# Side-chain replacements in a minibinder against a PepSY domain-containing protein

Target, a PepSY domain-containing protein from Burkholderiaceae: MLPLAAALAMLLAAAPPAHADKDADRARAAVQSGEILPLTRILEAVSAQYAGDVIGVKLDRDDGVWQYEVKLLLPGGSVAKLEYDAKTATLLKAKGHGLEQARKKS

Starting design, a 70-residue minibinder: DEEDEEEFTEEEYEILRRALREFRERYEANGDIEEAIRYLIEEASNFNNPRVFIQLLQFFIQIYLLLELQ

The two are predicted to dock like this:
Amino acid sequence: MLPLAAALAMLLAAAPPAHADKDADRARAAVQSGEILPLTRILEAVSAQYAGDVIGVKLDRDDGVWQYEVKLLLPGGSVAKLEYDAKTATLLKAKGHGLEQARKKS
Amino acid sequence: DEEDEEEFTEEEYEILRRALREFRERYEANGDIEEAIRYLIEEASNFNNPRVFIQLLQFFIQIYLLLELQ
């Protein structure tokens, strides 16, 4: 049995750190100031719009715009990628085989 | 143009769904995300499917890091 601390340390050491230090400080400030919405608000928006299970999530800044990138495991095993504006929880980009069939009507 | 052509077999999909449900139930039961992650790491290694194992670990690390920001 591999101890959790060792497994987590190995994965964190293997992570690409180049953007993590600057982006993490900016992200923390943006979340704590209320500039961007908390993760739970984005997850609620995804759940309201699509069937499937979230299996990936990260907060990124692209051209000065904060985005939550969400990977969604669709029924049948395909993975879709969704990009949400972190300030408004609006969907900016969506792609994936089978994603239209997974869309919930409202 | 990003290459995110990730597809899992039907068997892998069912394993992932079940693991995500078990993780949520353990986290909601005691609020200890480290214990929930430890359970999933142990269970994922028993599946002998490294692709599913790596996907679950990456997801839980991502969730852990983002929850620390909130």

The site centers on the target's strand residues V54 to K58 and the neighboring L73 to V79 segment. Binder helix 3 lies along the former and reaches target L39 and R28, while the binder's short strand pairs with the backbone of target G77 and V79. Binder helix 1 covers target I55, L73 and P75, and target L4 and L11 meet binder helices 2 and 3, respectively.

All structures and binding changes described here are computed, and none has been confirmed by measurement. Each step is made on, and compared with, the best design so far, called the incumbent.

## 1. L69A

Binder L69, at the end of helix 3, rests against target R28. For the L69A variant, predicted affinity relative to the starting design rises, and it becomes the incumbent.

The alanine only grazes target R28 and Q32, but binder L67 and Q70 gain contact with target L39, and Q70 hydrogen-bonds to target Y68. Removing bulk probably lets the end of the helix settle closer to L39.

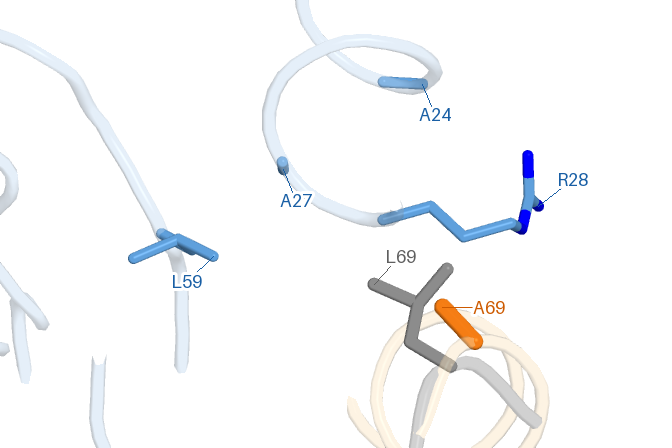
L69A near target A24, A27, R28 and L59, with the old side chain in gray, the new one in orange and target residues in blue. Dashes in these pictures mark polar contacts in a single prediction; the text goes by what most predictions agree on, which may be fewer bonds.

## 2. E5F+Y13V

Binder E5 is a loop residue without a persistent partner, whereas Y13, in helix 1, covers target L73, P75 and G77. With E5F+Y13V, predicted binding goes down, and the incumbent stays.

V13 reaches only target L73, and F5 brushes target V79. Binder R17 gains a hydrogen bond to the target L74 backbone, but binder L16, I61 and L67 lose hydrophobic contacts. Valine seems too short to replace the ring, although E5F may share the cost.

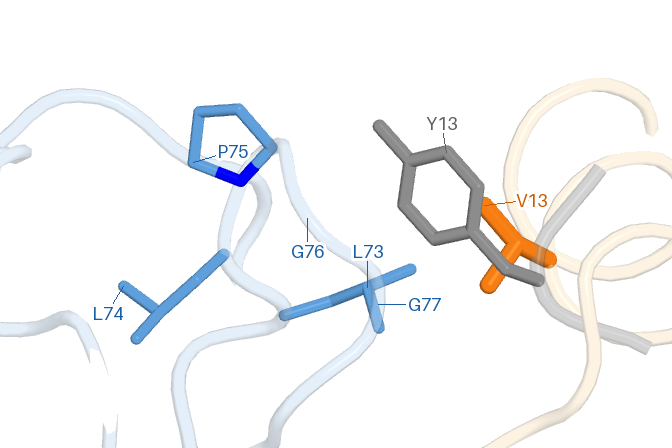
Y13V beside target L73, P75 and G77.

## 3. E6Y+Y13T

Binder E6, in the strand, forms a salt bridge with target K71 and pairs with V79; binder Y13 spans target L73, P75 and G77. What is modeled here is E6Y+Y13T, and it appears to impair binding severely. Neither replacement is kept.

The variant cannot be placed reliably on the target, so its contacts are unknown. Loss of the ring at position 13 and added bulk at position 6 are both plausible causes.

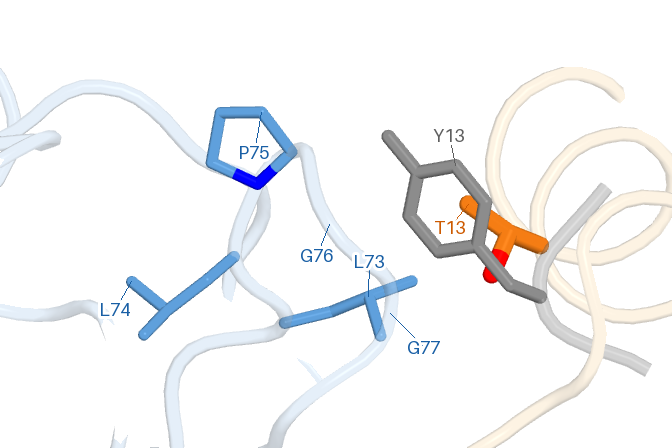
Y13T with the target segment from L73 to G77.

## 4. Y27F+Q55W

Binder Y27, in helix 1, has no lasting target contact. Binder Q55, in helix 3, lies against target I55 and hydrogen-bonds to its backbone. The Y27F+Q55W variant is predicted to engage the target far less strongly than the incumbent does, and is dropped.

No dependable binding mode emerges. Tryptophan may be too large to reproduce glutamine's approach to the strand backbone, but its effect is not separated from that of Y27F.

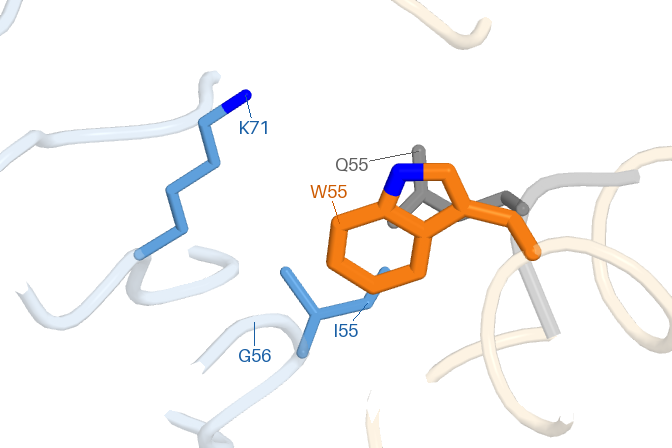
Q55W near target I55, G56 and K71, with the variant laid onto the earlier design's pose.

## 5. Y13A+F60M

Binder Y13 lies over target L73, P75 and G77, while F60, in helix 3, makes no regular contact with the target. For Y13A+F60M, computed affinity falls, leaving the incumbent in place.

A13 retains only target L73, and M60 remains off the interface. Binder R17 gains hydrogen bonds to the backbone of target L74 and P75, while binder L16 loses target I55 and binder L20 loses target D53. Every variant with a smaller residue at position 13 has fared worse, which suggests that the ring matters, though each carries a second replacement.

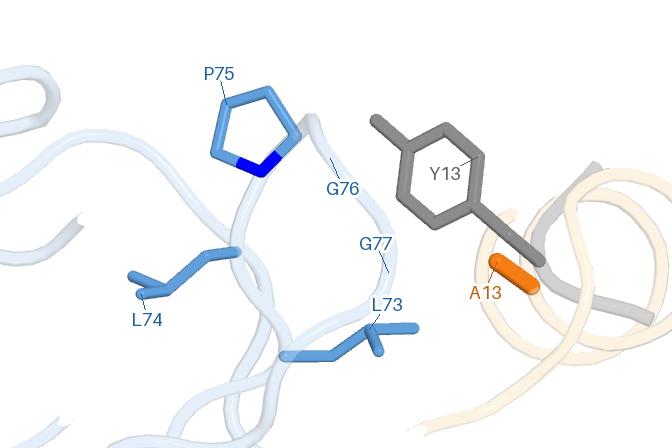
Y13A next to target L73, P75 and G77.

## 6. E7D+L67A

Binder E7, in the strand, skims target G77, S78 and H97, and binder L67, in helix 3, leans on target L39. With E7D+L67A, modeled binding drops sharply, and the pair is discarded.

The position of the binder becomes uncertain. Alanine would give up leucine's nonpolar contact with L39, and aspartate is generally a poor strand former, so either could be responsible.

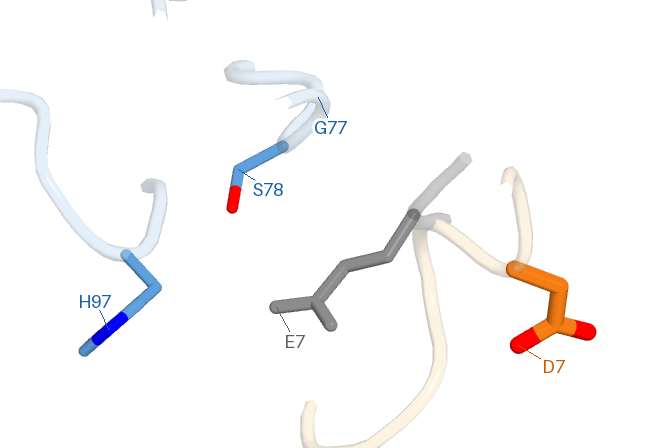
E7D near target G77, S78 and H97, with the variant superposed on the earlier design's pose.

## 7. L20M+I61R

Binder L20, in helix 1, contacts target D53 and I55; binder I61, in helix 3, contacts target L11 and A15. Modeling of L20M+I61R indicates greatly impaired binding, so the incumbent stands.

No trustworthy complex is obtained. Arginine would bring a charge against a nonpolar patch, a likely penalty, although the more flexible methionine could also contribute.

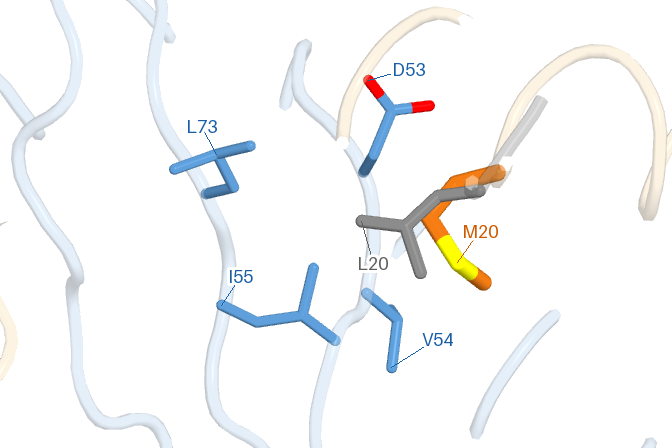
L20M with target D53, V54, I55 and L73.

## 8. F59Y

Binder F59, in helix 3, sits against target V54 and I55. The F59Y variant is predicted to engage the target less strongly than the incumbent, and is not retained.

Y59 extends to target G56 and V57, yet binder L16 loses target I55, and binder L67 and Q70 lose their packing against target L39. The added hydroxyl may be hard to accommodate against this strand, shifting the binder at the expense of contacts elsewhere.

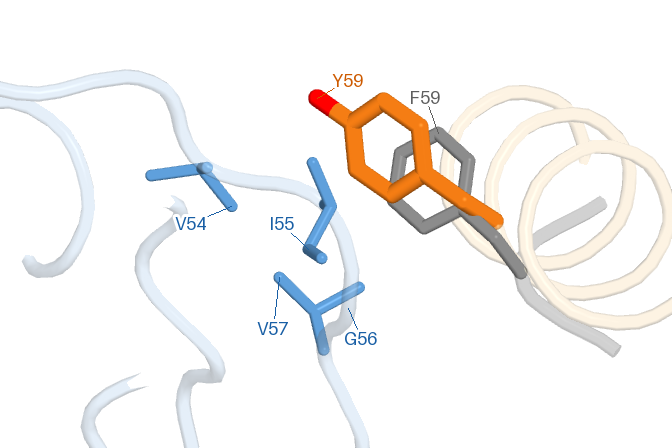
F59Y along target V54, I55, G56 and V57.

## 9. E2D

Binder E2 lies in the N-terminal loop and has no consistent target partner. For E2D, predicted affinity stays about level, and the incumbent is unchanged.

D2 is likewise unengaged. Shortening a side chain that is off the interface, while keeping its charge, would be expected to matter little.

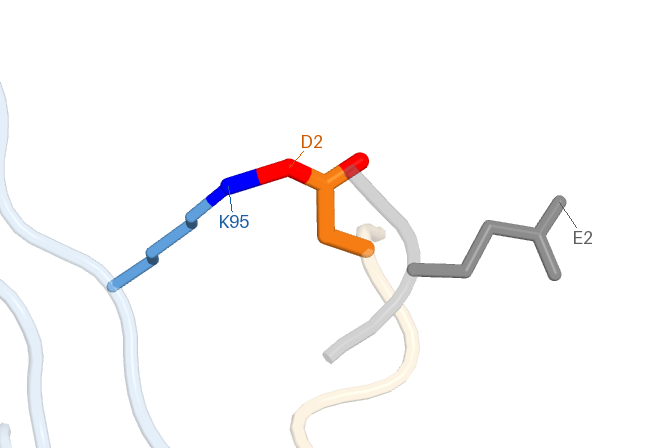
E2D and target K95, with the old binder laid onto the new pose.

## 10. D1S+Y27L

Neither binder D1, at the N-terminus, nor Y27, in helix 1, holds a contact with the target. With D1S+Y27L, computed binding goes up, and both replacements enter the incumbent.

S1 and L27 also stay off the target, so the contacts do not explain the gain. Reduced negative charge or better packing within the binder is possible. The result does indicate that position 27 need not be aromatic.

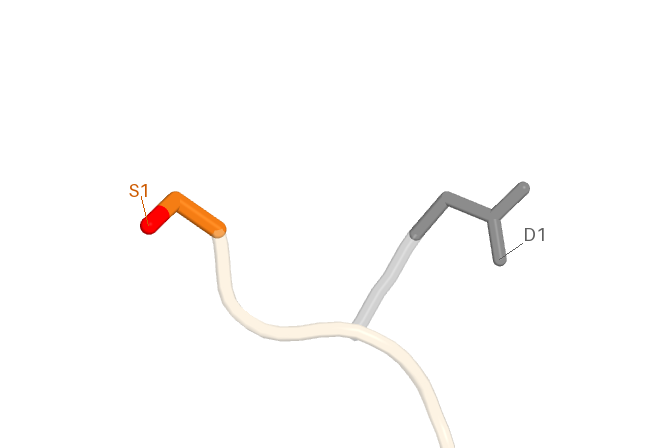
D1S, with the old binder laid onto the new pose and no target residue close enough to be drawn.

## 11. E6Q+T9N

Binder E6 makes a salt bridge with target K71 and meets V79 through both packing and backbone pairing. Binder T9, in the following loop, has no settled partner. The modeled E6Q+T9N pair appears to enhance binding and is carried forward.

Q6 still lies against target V79 but lacks the salt bridge, N9 remains free, and binder I63 gains contact with target V57. The ion pair thus seems dispensable, perhaps because solvent competes for it. Which replacement supplies the gain is unresolved.

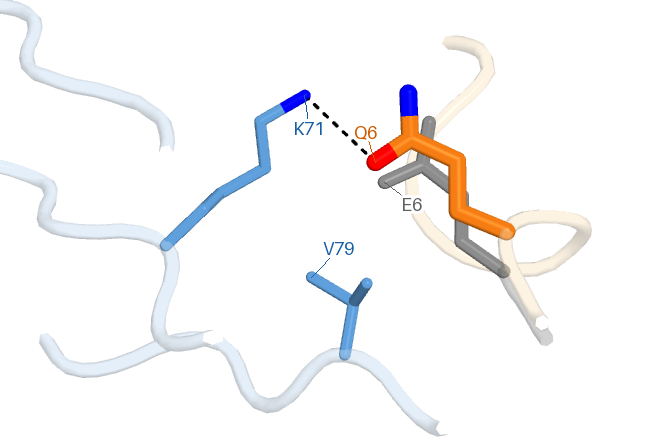
E6Q beside target K71 and V79.

## 12. E7T+E68Q

Binder E7 rests on target S78, while E68, late in helix 3, has no stable target contact. The E7T+E68Q variant is predicted to engage the target more strongly than the incumbent, and succeeds it.

T7 only lightly meets target G77 and S78, as Q68 does target R28. Elsewhere, binder L20 gains target V54, binder F59 gains target V57, and binder R24 exchanges a salt bridge with target D53 for a hydrogen bond to the target L43 backbone. Threonine's preference for strands may help the binder seat itself, but neither replacement is tested alone.

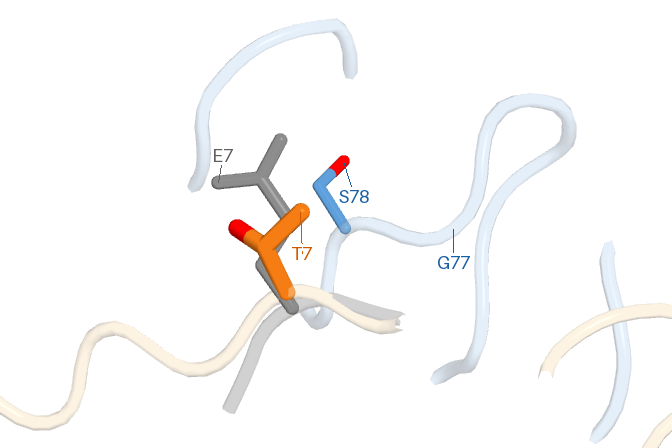
E7T next to target G77 and S78.

## 13. Q55A

Binder Q55 lies against target I55 and hydrogen-bonds to its backbone. For Q55A, predicted affinity falls, and glutamine is retained.

Alanine cannot make that bond and scarcely reaches I55. The contacts that binder L20, R24 and F59 gained in step 12 also disappear. This single replacement suggests that the amide helps hold the binder in register on the target strand.

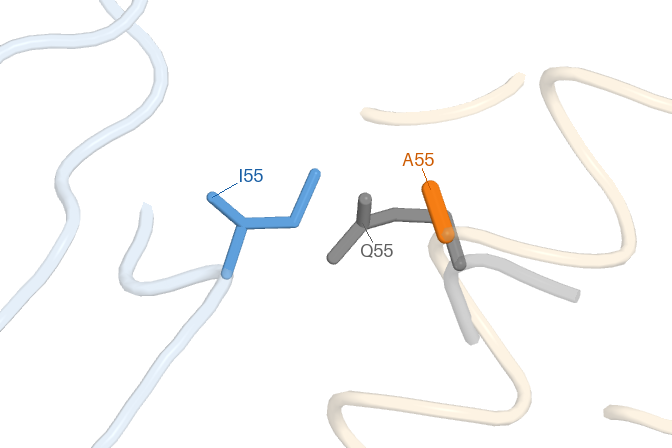
Q55A beside target I55.

## 14. E2D+L16M

Binder E2 is off the interface, and L16, in helix 1, bridges target I55 and L73. With E2D+L16M, modeled binding goes down steeply, and the incumbent remains.

D2 stays free, M16 keeps leucine's partners, and binder R17 gains a salt bridge with target D53. However, binder Y13, L20 and R21 lose packing against target G77, V54 and D53, respectively. Since E2D was about neutral on an earlier design, methionine is the likelier cause, perhaps because its unbranched chain seats helix 1 differently.

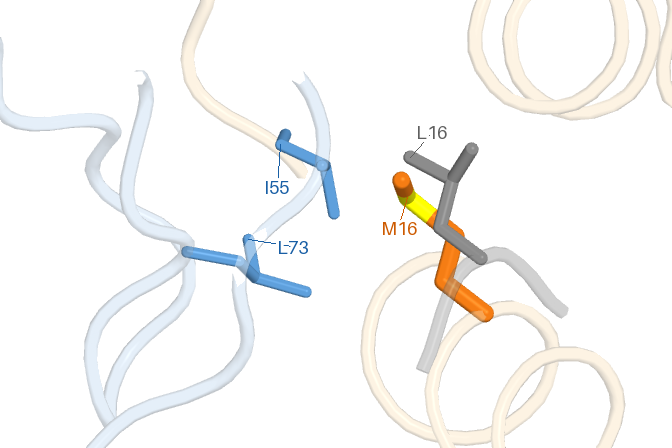
L16M with target I55 and L73.

## 15. F59Y+L66V

Binder F59 covers target V54 through V57, and L66, further along helix 3, contacts target L39, V57, K58 and L59. In the model, F59Y+L66V appears to impair binding, and it is set aside.

Y59 keeps the same partners, while the shorter V66 no longer reaches target L59. Binder L20 loses target V54, and binder R24 loses its bond to target L43. F59Y was unfavorable by itself in step 8, so a separate cost of valine is not established.

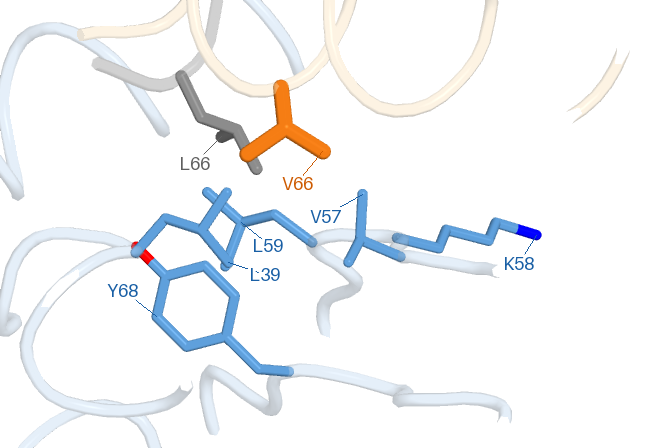
L66V among target L39, V57, K58, L59 and Y68.

## 16. Q6E+R17K

In the incumbent, binder Q6 pairs with the backbone of target V79 and rests against that residue; binder R17, in helix 1, grazes target D53 and L73. The Q6E+R17K variant is predicted to engage the target much less strongly, and is not kept.

E6 restores the salt bridge with target K71, and K17 makes the same faint contacts as arginine. Binder R21 loses its packing and salt bridge with target D53, and binder L20 loses target V54. As in step 11, the K71 ion pair accompanies the poorer design, although R17K may account for the decline.

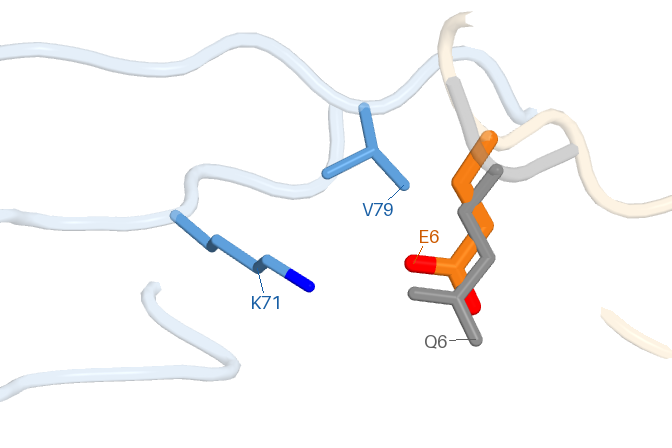
Q6E near target K71 and V79.

## 17. L56M+Q62N

In helix 3, binder L56 has no enduring target contact, while Q62 hydrogen-bonds to the backbone of target V57. For L56M+Q62N, computed affinity falls markedly, and the incumbent is retained.

M56 remains off the target, and N62 only brushes V57 without bonding to it. Binder L16 loses target I55, and binder R21 loses target D53. Asparagine, one methylene shorter, probably cannot reach the backbone, though L56M could also disturb the binder's fold.

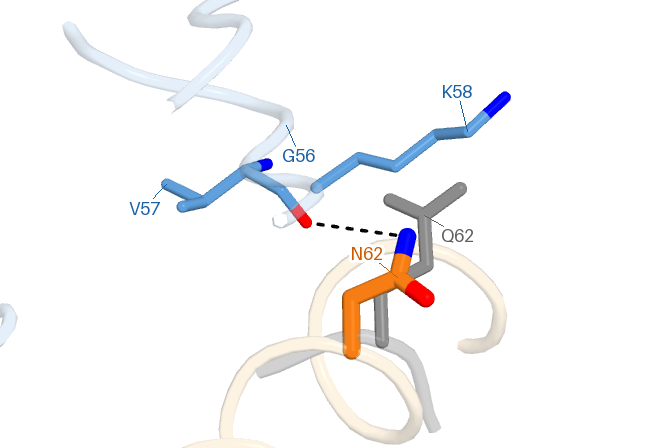
Q62N alongside target G56, V57 and K58.

## 18. E2D+E34Q

Neither binder E2 nor E34, in helix 2, maintains a target contact in the incumbent. With E2D+E34Q, predicted binding goes down substantially, and both replacements are dropped.

The new residues are also unengaged. Binder S45 gains target L4, while binder L20 loses target V54 and binder R24 its bond to target L43. Step 9 points suspicion toward E34Q, but the contacts do not account for so large a decline.

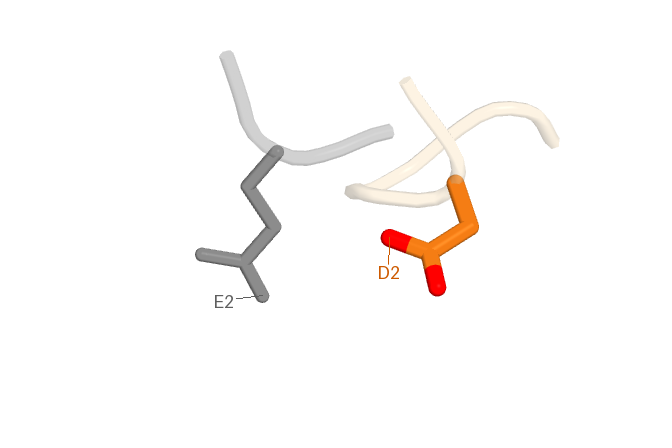
E2D, with the old binder superposed on the new pose and no target residue near enough to be drawn.

## 19. R24L+L57I

Binder R24, in helix 1, lies against target L43 and hydrogen-bonds to its backbone; binder L57, in helix 3, just reaches target L11. What is modeled is R24L+L57I, and it appears to impair binding severely. The incumbent stays.

The variant finds no well-defined placement. Leucine's side chain cannot supply arginine's hydrogen bond, and β-branched isoleucine suits a helix less well than leucine, so both may contribute.

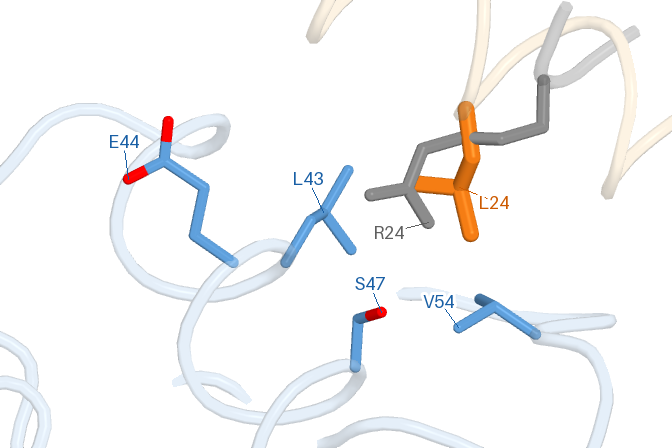
R24L near target L43, E44, S47 and V54.

## Final design

The best design is that of step 12, carrying D1S+E6Q+E7T+T9N+Y27L+E68Q+L69A. It is predicted to bind far better than the starting design, and its interface is modeled with confidence.

Final sequence: SEEDEQTFNEEEYEILRRALREFRERLEANGDIEEAIRYLIEEASNFNNPRVFIQLLQFFIQIYLLLQAQ

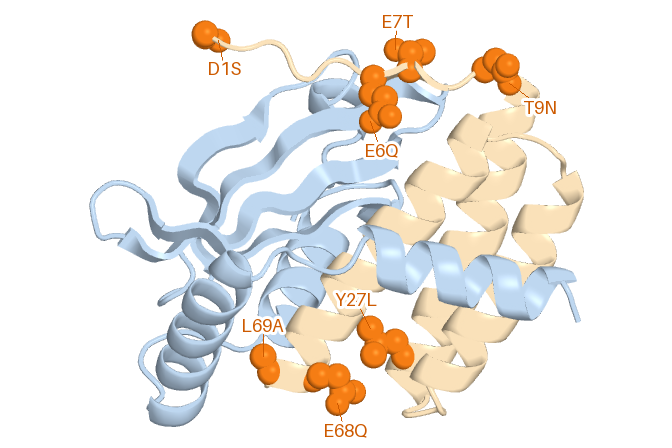
The whole final complex, with the target in pale blue, the binder in pale orange and side chains that differ from the start as orange spheres.

## What the predictions favor

The predictions favor a nonpolar surface over the target's V54 to V57 strand, supported by hydrogen bonds to its backbone. Binder F59 is preferred to tyrosine, and Q55 to alanine at the backbone of target I55; these are the core preferences isolated by single replacements. Paired replacements also support glutamine at binder position 62 for the target V57 backbone, an aromatic ring at 13 over target L73 and P75, and leucines at 16 and 20 against target I55.

Around this core, the favored design places binder I63, L66 and L67 against target L39, binder I61 against target L11, and binder R21 and R24 at target D53 and L43. Binder Q6 and F8 pair with the backbone of target V79 and G77. Alanine is favored over leucine at binder position 69, and neutral polar residues suit 6, 7 and 68, with no apparent need for a salt bridge to target K71.

The predictions argue against shortening the binder's backbone-binding glutamines, shrinking Y13, adding a hydroxyl to F59, or placing charge against target L11. Apart from the results for Q55A and F59Y, these cautions rest on paired replacements and remain inferences.